Engineer: How does a nanobody grip a sheet surface where water-avoiding side chains lie beside charged ones? That is the problem posed by this Ylxp-like protein from Heliobacteriaceae.

The target sequence is: MSVGYSEVSLRIHGVDSLKGKRRVLKSIVERLRGKFNISVAEVDQHDLWQASVIGLAVVSNDRTHIRQVLDAAVRQIEGSGEVDVVAVDTEVF

The starting nanobody is: EVQLVESGGGLVQPGGSLRLSCAASGRISSTNPMAWYRQAPGKGRELVAGIILDGIPIYADSVKGRFTISRDNAKNTLYLQMNSLRPEDTAVYYCVAGKSNSVRPLLRNVEGSLYWGQGTLVTVSS

Analyst: It has to cover the nonpolar groups without stranding the polar ones. All structures and binding effects here are computed, and none is tested by experiment. Numbering is sequential along each chain, rather than by an antibody scheme, and each mutant is compared with its parent, the best design so far.

Engineer: Do Leu53→Trp in CDR2 and Arg104→Gly in CDR3 together leave affinity intact?

Analyst: No, predicted affinity drops sharply. In the parent, Leu53 rests against target Tyr5 and Gly55, while Arg104 makes a backbone hydrogen bond to target Glu7 and a salt bridge with Asp89. The mutant cannot be placed reliably, so added bulk, lost charge or both could be responsible. The parent stays.

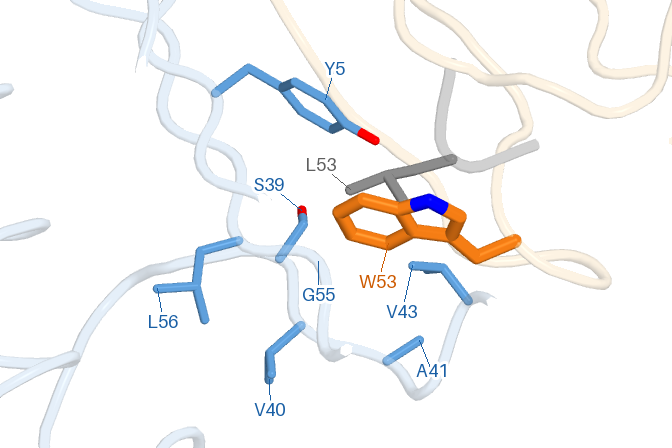
Leu53→Trp is shown near target Tyr5 and Gly55, with the old side chain gray, the new one orange and target residues blue. In every panel, a dashed line is a polar contact in that particular model; some don't hold up in repeat predictions, and the text doesn't count them.

Engineer: What does Asn101→Gly in CDR3 do to affinity?

Analyst: It raises predicted affinity. Asn101 only grazes target Val43 and His46, whereas glycine forms a backbone-to-backbone hydrogen bond with Val43, perhaps because its flexibility lets the loop approach that strand. Binder Leu53 also gains contact with target Ser39, Val40 and Leu56, although hydrogen bonds to target Met1 and Asp44 disappear. This mutant becomes the parent.

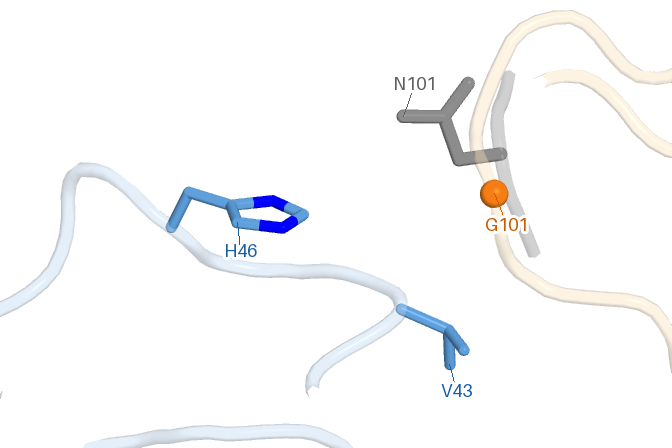
Asn101→Gly is shown beside target Val43 and His46.

Engineer: Can I order Ser100→Leu, next door, without worrying about losing binding?

Analyst: No, binding is expected to drop, so serine stays. Both side chains make only marginal contact with target Asp44, which leaves the decline unexplained.

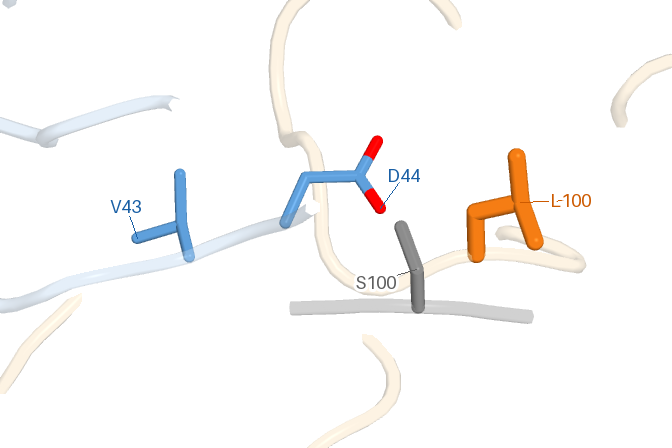
Ser100→Leu is shown with target Val43 and Asp44.

Engineer: So if I introduce Ile56→Ser in CDR2, does binding go down?

Analyst: Yes, predicted binding falls steeply, and the replacement is discarded. Ile56 nestles against target Val3 and Val59, while the mutant has no dependable bound arrangement. A small, polar serine probably covers those valines poorly.

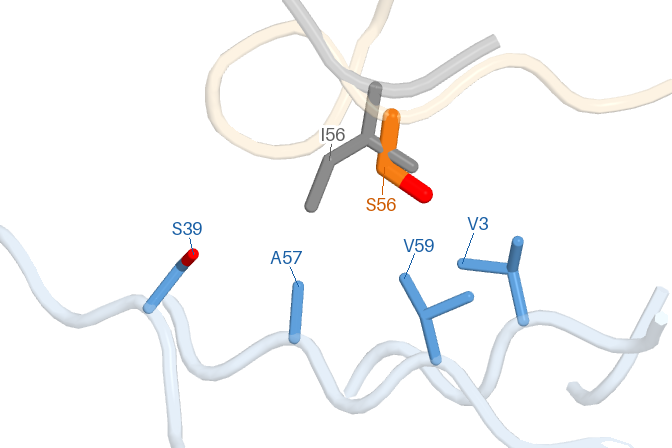
Ile56→Ser is overlaid on the parent's pose near target Val3 and Val59.

Engineer: Say whether Tyr59→Trp in CDR2 hurts or helps binding.

Analyst: Neither, as predicted binding is about the same. Tyr59 just brushes target Phe93. Tryptophan instead lies against target Met1, and binder Lys64 regains its hydrogen bond to that residue's backbone. Contacts at this chain end apparently add little, and tyrosine stays.

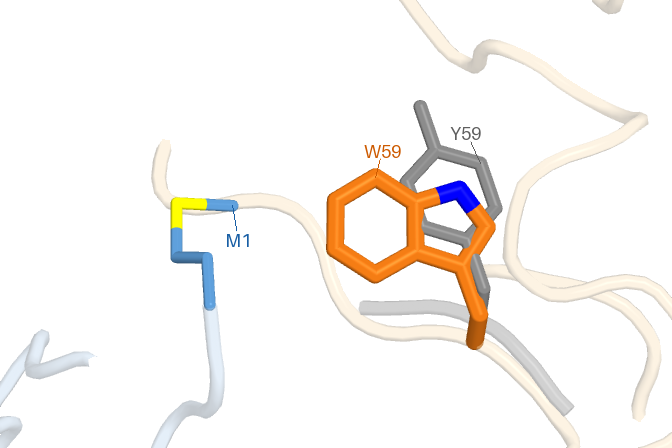
Tyr59→Trp is shown beside target Met1.

Engineer: Should the CDR2 mutant with Ile52→Lys and Ile56→Val be considered a downgrade from the parent?

Analyst: Yes, a large predicted downgrade, and neither replacement is kept. Ile52 normally meets target Tyr5, and Ile56 covers target Val3 and Val59, but the mutant's placement is uncertain. Burying a charge or shortening a hydrophobic side chain could each be costly, and their effects cannot be separated here.

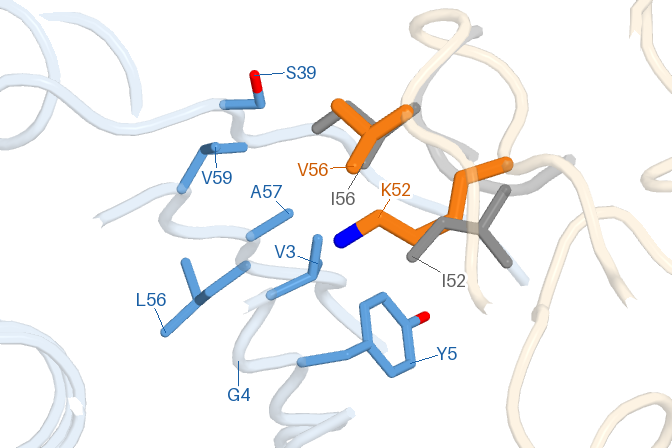
Ile52→Lys and Ile56→Val are overlaid on the parent's pose near target Val3, Tyr5 and Val59.

Engineer: Does affinity survive Ile56→Thr in CDR2 combined with Ser100→Pro in CDR3?

Analyst: No, computed affinity drops greatly, so the parent stands. No trustworthy complex shows what becomes of the packing against target Val3 and Val59 or the faint contact with Asp44. Threonine adds polarity, as serine does at binder position 56, but proline could also distort CDR3.

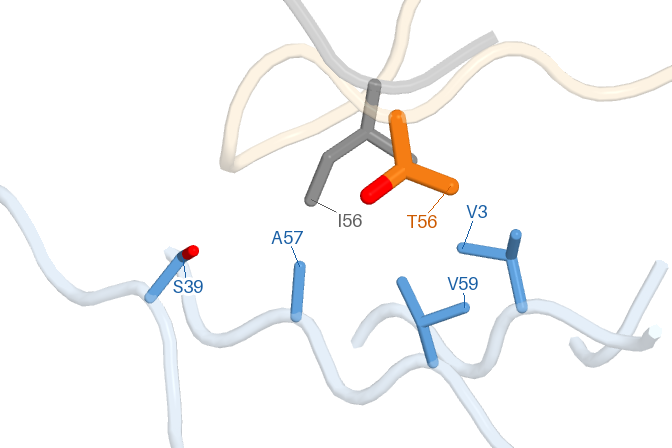
Ile56→Thr is overlaid on the parent's pose beside target Val3 and Val59.

Engineer: What happens to affinity with Ser102→Asn in CDR3?

Analyst: Predicted affinity decreases, and serine is retained. Both residues bond to the backbone of target Val43 and touch Asp44, but asparagine trades a hydrogen bond with target Glu7 for one with Asp44. CDR2 also loses contacts with target Ser39, Val40 and Val59, suggesting that the larger side chain shifts the wider fit.

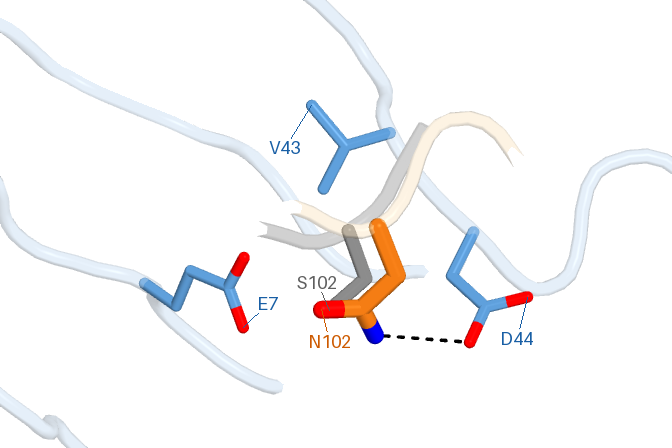
Ser102→Asn is shown with target Glu7, Val43 and Asp44.

Engineer: Can I order Ile58→Val in CDR2 with Gly101→Gln in CDR3 without risking binding?

Analyst: No, modelled binding weakens, so neither carries forward. Valine preserves isoleucine's contacts with target Val3 and Phe93. Glutamine loses the backbone bond to target Val43 and merely skims it and His46, though binder Arg104 gains packing against target Glu7. The missing bond is a plausible cause, but valine may contribute.

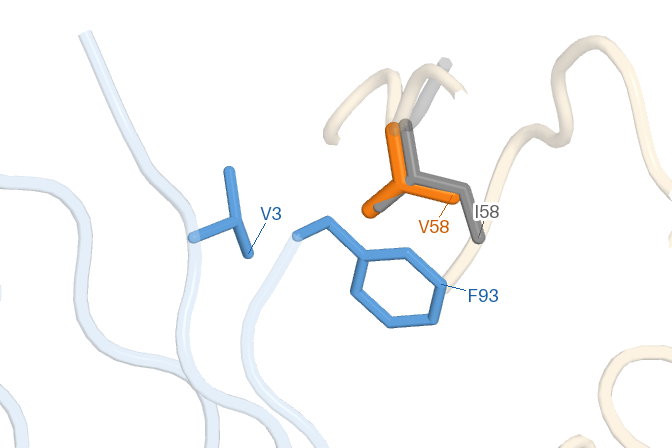
Ile58→Val is shown with target Val3 and Phe93.

Engineer: If I introduce Ile58→Arg alone, does binding go down?

Analyst: Yes, it is predicted to drop heavily, and isoleucine stays. Ile58 sits against target Val3 and Phe93, whereas the mutant finds no convincing position. That nonpolar patch probably cannot compensate arginine for the water it would shed.

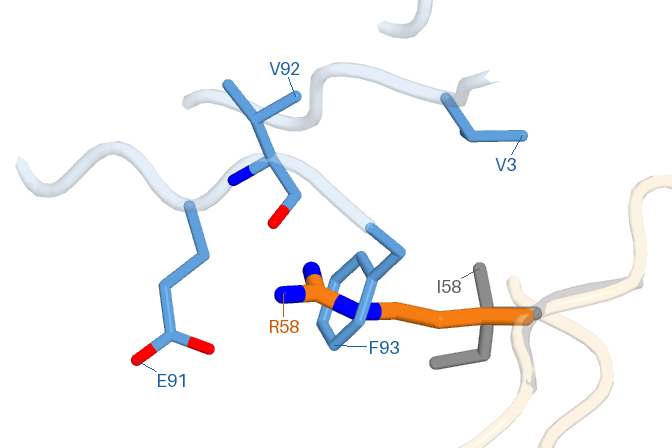
Ile58→Arg is overlaid on the parent's pose near target Val3, Glu91 and Phe93.

Engineer: Tell me whether Ser100→Thr in CDR3 hurts or helps.

Analyst: It helps predicted binding, and this mutant becomes the parent. Serine scarcely reaches target Asp44, while threonine settles against it. Since leucine fares worse here, size alone is an unlikely explanation. Threonine may suit the spot by adding a methyl group while keeping a hydroxyl beside the acid.

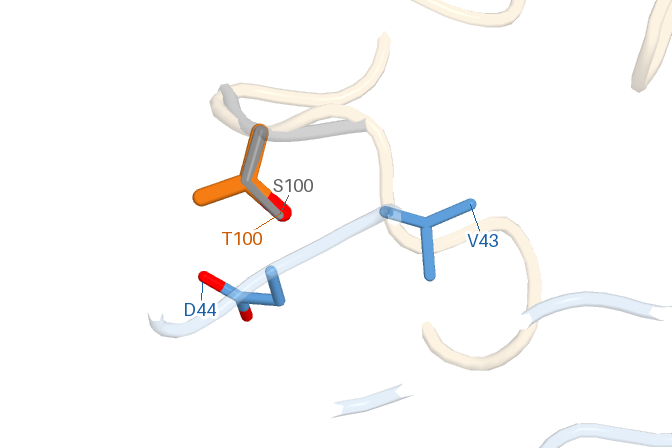
Ser100→Thr is shown beside target Val43 and Asp44.

Engineer: Does Val103→Arg in CDR3 count as a downgrade?

Analyst: Yes, a severe one in the predictions, so valine remains. Val103 leans on target Tyr5 and makes a backbone hydrogen bond to Glu7. The mutant has no reliable placement. Despite the nearby acids, this position seems to favor a compact nonpolar group.

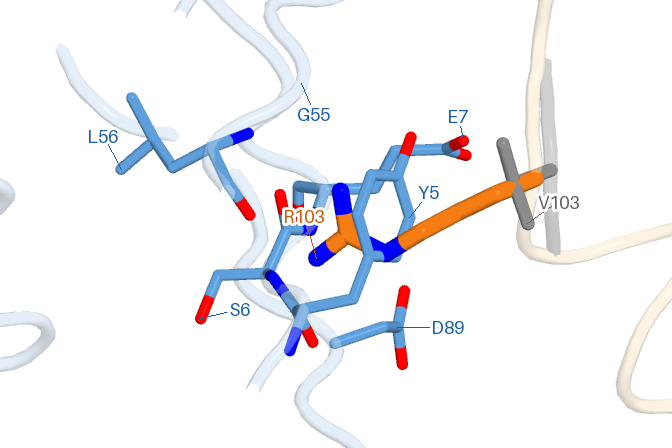
Val103→Arg is overlaid on the parent's pose near target Tyr5, Glu7 and Asp89.

Engineer: Do Arg104→Lys and Leu107→Tyr, both in CDR3, leave affinity unchanged?

Analyst: No, predicted affinity actually increases, and both enter the parent. Lysine keeps arginine's packing against target Asp89 but loses the salt bridge and the backbone bond to Glu7. Leu107 touches target Glu91 and Phe93; tyrosine keeps both, reaches Tyr5 and Asp89, and hydrogen-bonds to Asp89. Binder Arg108 gains a bond to the backbone of target Thr90, while some packing against target Val40 and Asp44 is lost. A ring with a polar tip plausibly suits this mixed surface, though neither replacement can take sole credit.

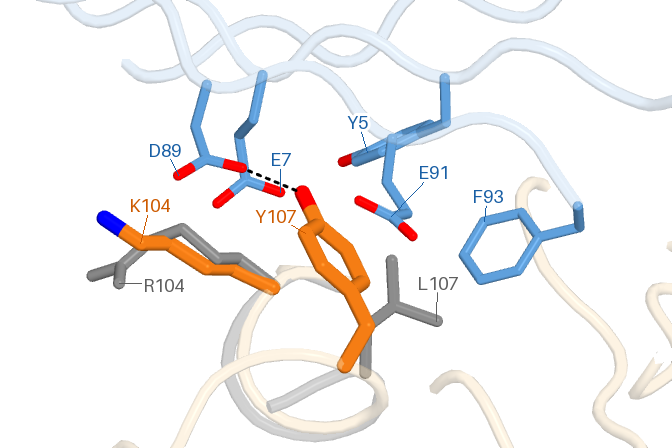
Arg104→Lys and Leu107→Tyr are shown with target Tyr5, Glu7, Asp89, Glu91 and Phe93.

Engineer: What do Gly101→Lys and Ser102→Trp in that loop do to affinity?

Analyst: They greatly reduce computed affinity, and both are dropped. Lysine contacts target Val43 and His46 but lacks glycine's backbone bond. Tryptophan keeps serine's hydrogen bonds and presses against target Asp44, while binder Thr100 loses its hold there and Tyr107 its bond to target Asp89. The combined bulk may displace the loop.

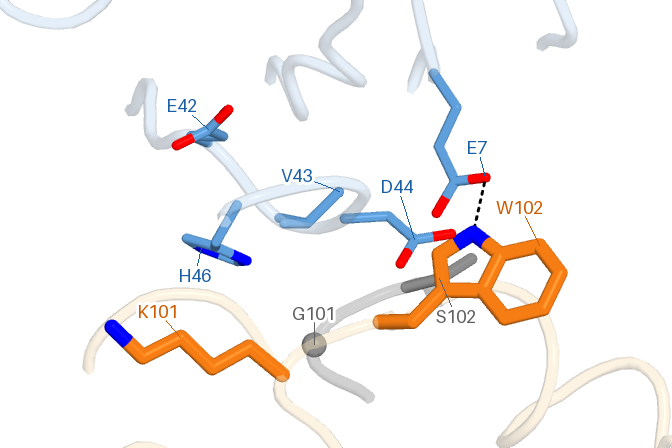
Gly101→Lys and Ser102→Trp are shown with target Glu7, Val43, Asp44 and His46.

Engineer: Can I order the CDR3 reversions Gly101→Asn and Tyr107→Leu without losing binding?

Analyst: No, a large loss is predicted, so the parent stays. Asparagine gives up the backbone bond to target Val43, and leucine retains only target Phe93 among tyrosine's partners. Binder Thr100 also loses its contacts with target Asp44, and Arg108 its bond to target Thr90. Both stretches of the loop appear to loosen.

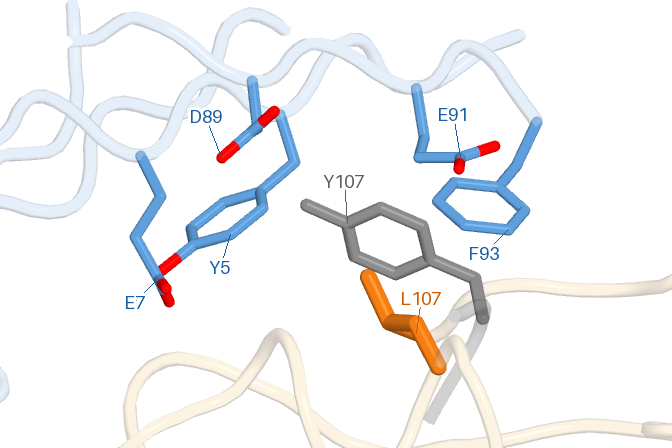
Tyr107→Leu is shown with target Tyr5, Asp89, Glu91 and Phe93.

Engineer: So if I introduce Lys104→Asn in CDR3, does binding go down?

Analyst: Yes, modelled binding drops sharply, and lysine is kept. Lys104 lies against target Asp89, but the mutant yields no credible complex. Length, positive charge or both may matter beside this acid, since arginine is also accommodated.

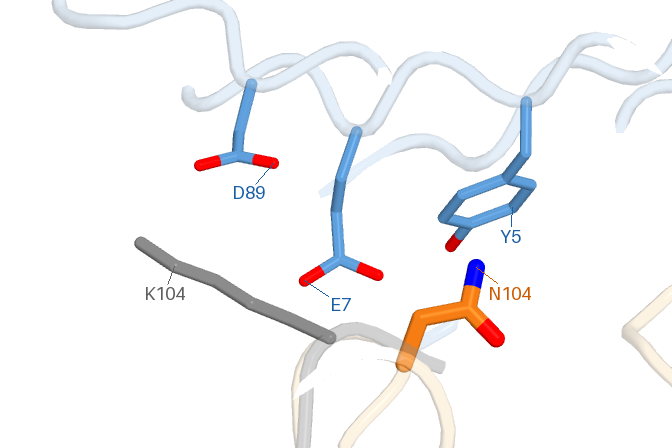
Lys104→Asn is overlaid on the parent's pose near target Tyr5, Glu7 and Asp89.

Engineer: Which design is best overall?

Analyst: The one carrying Ser100→Thr, Asn101→Gly, Arg104→Lys and Leu107→Tyr. It is predicted to bind far better than the starting nanobody, with a confidently modelled interface.

Its sequence is: EVQLVESGGGLVQPGGSLRLSCAASGRISSTNPMAWYRQAPGKGRELVAGIILDGIPIYADSVKGRFTISRDNAKNTLYLQMNSLRPEDTAVYYCVAGKTGSVKPLYRNVEGSLYWGQGTLVTVSS

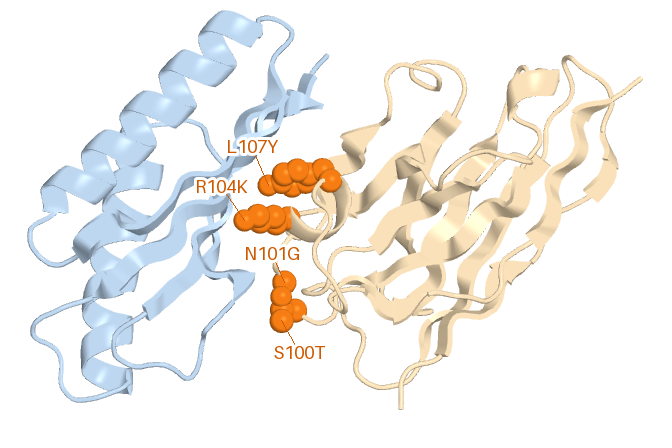
The whole final complex shows the target in pale blue, the binder in pale orange and the side chains that differ from the start as orange spheres.

Engineer: What does this target want from a binder?

Analyst: The predictions favor hydrophobic side chains at binder positions 52, 53, 56, 58 and 103, covering target Val3, Tyr5 and Phe93. They favor small residues along target Val43 and Asp44: binder Thr100 meets the acid, while Gly101 and Ser102 pair with the valine's backbone. Around target Asp89 and Glu91, the preferred design has long, positive side chains at binder positions 104 and 108, the latter never varied, and tyrosine at 107 spanning aromatic and acidic neighbors. The predictions argue against polar or charged replacements on the hydrophobic patch, bulky residues at binder positions 100 to 102, and a short, neutral side chain at 104.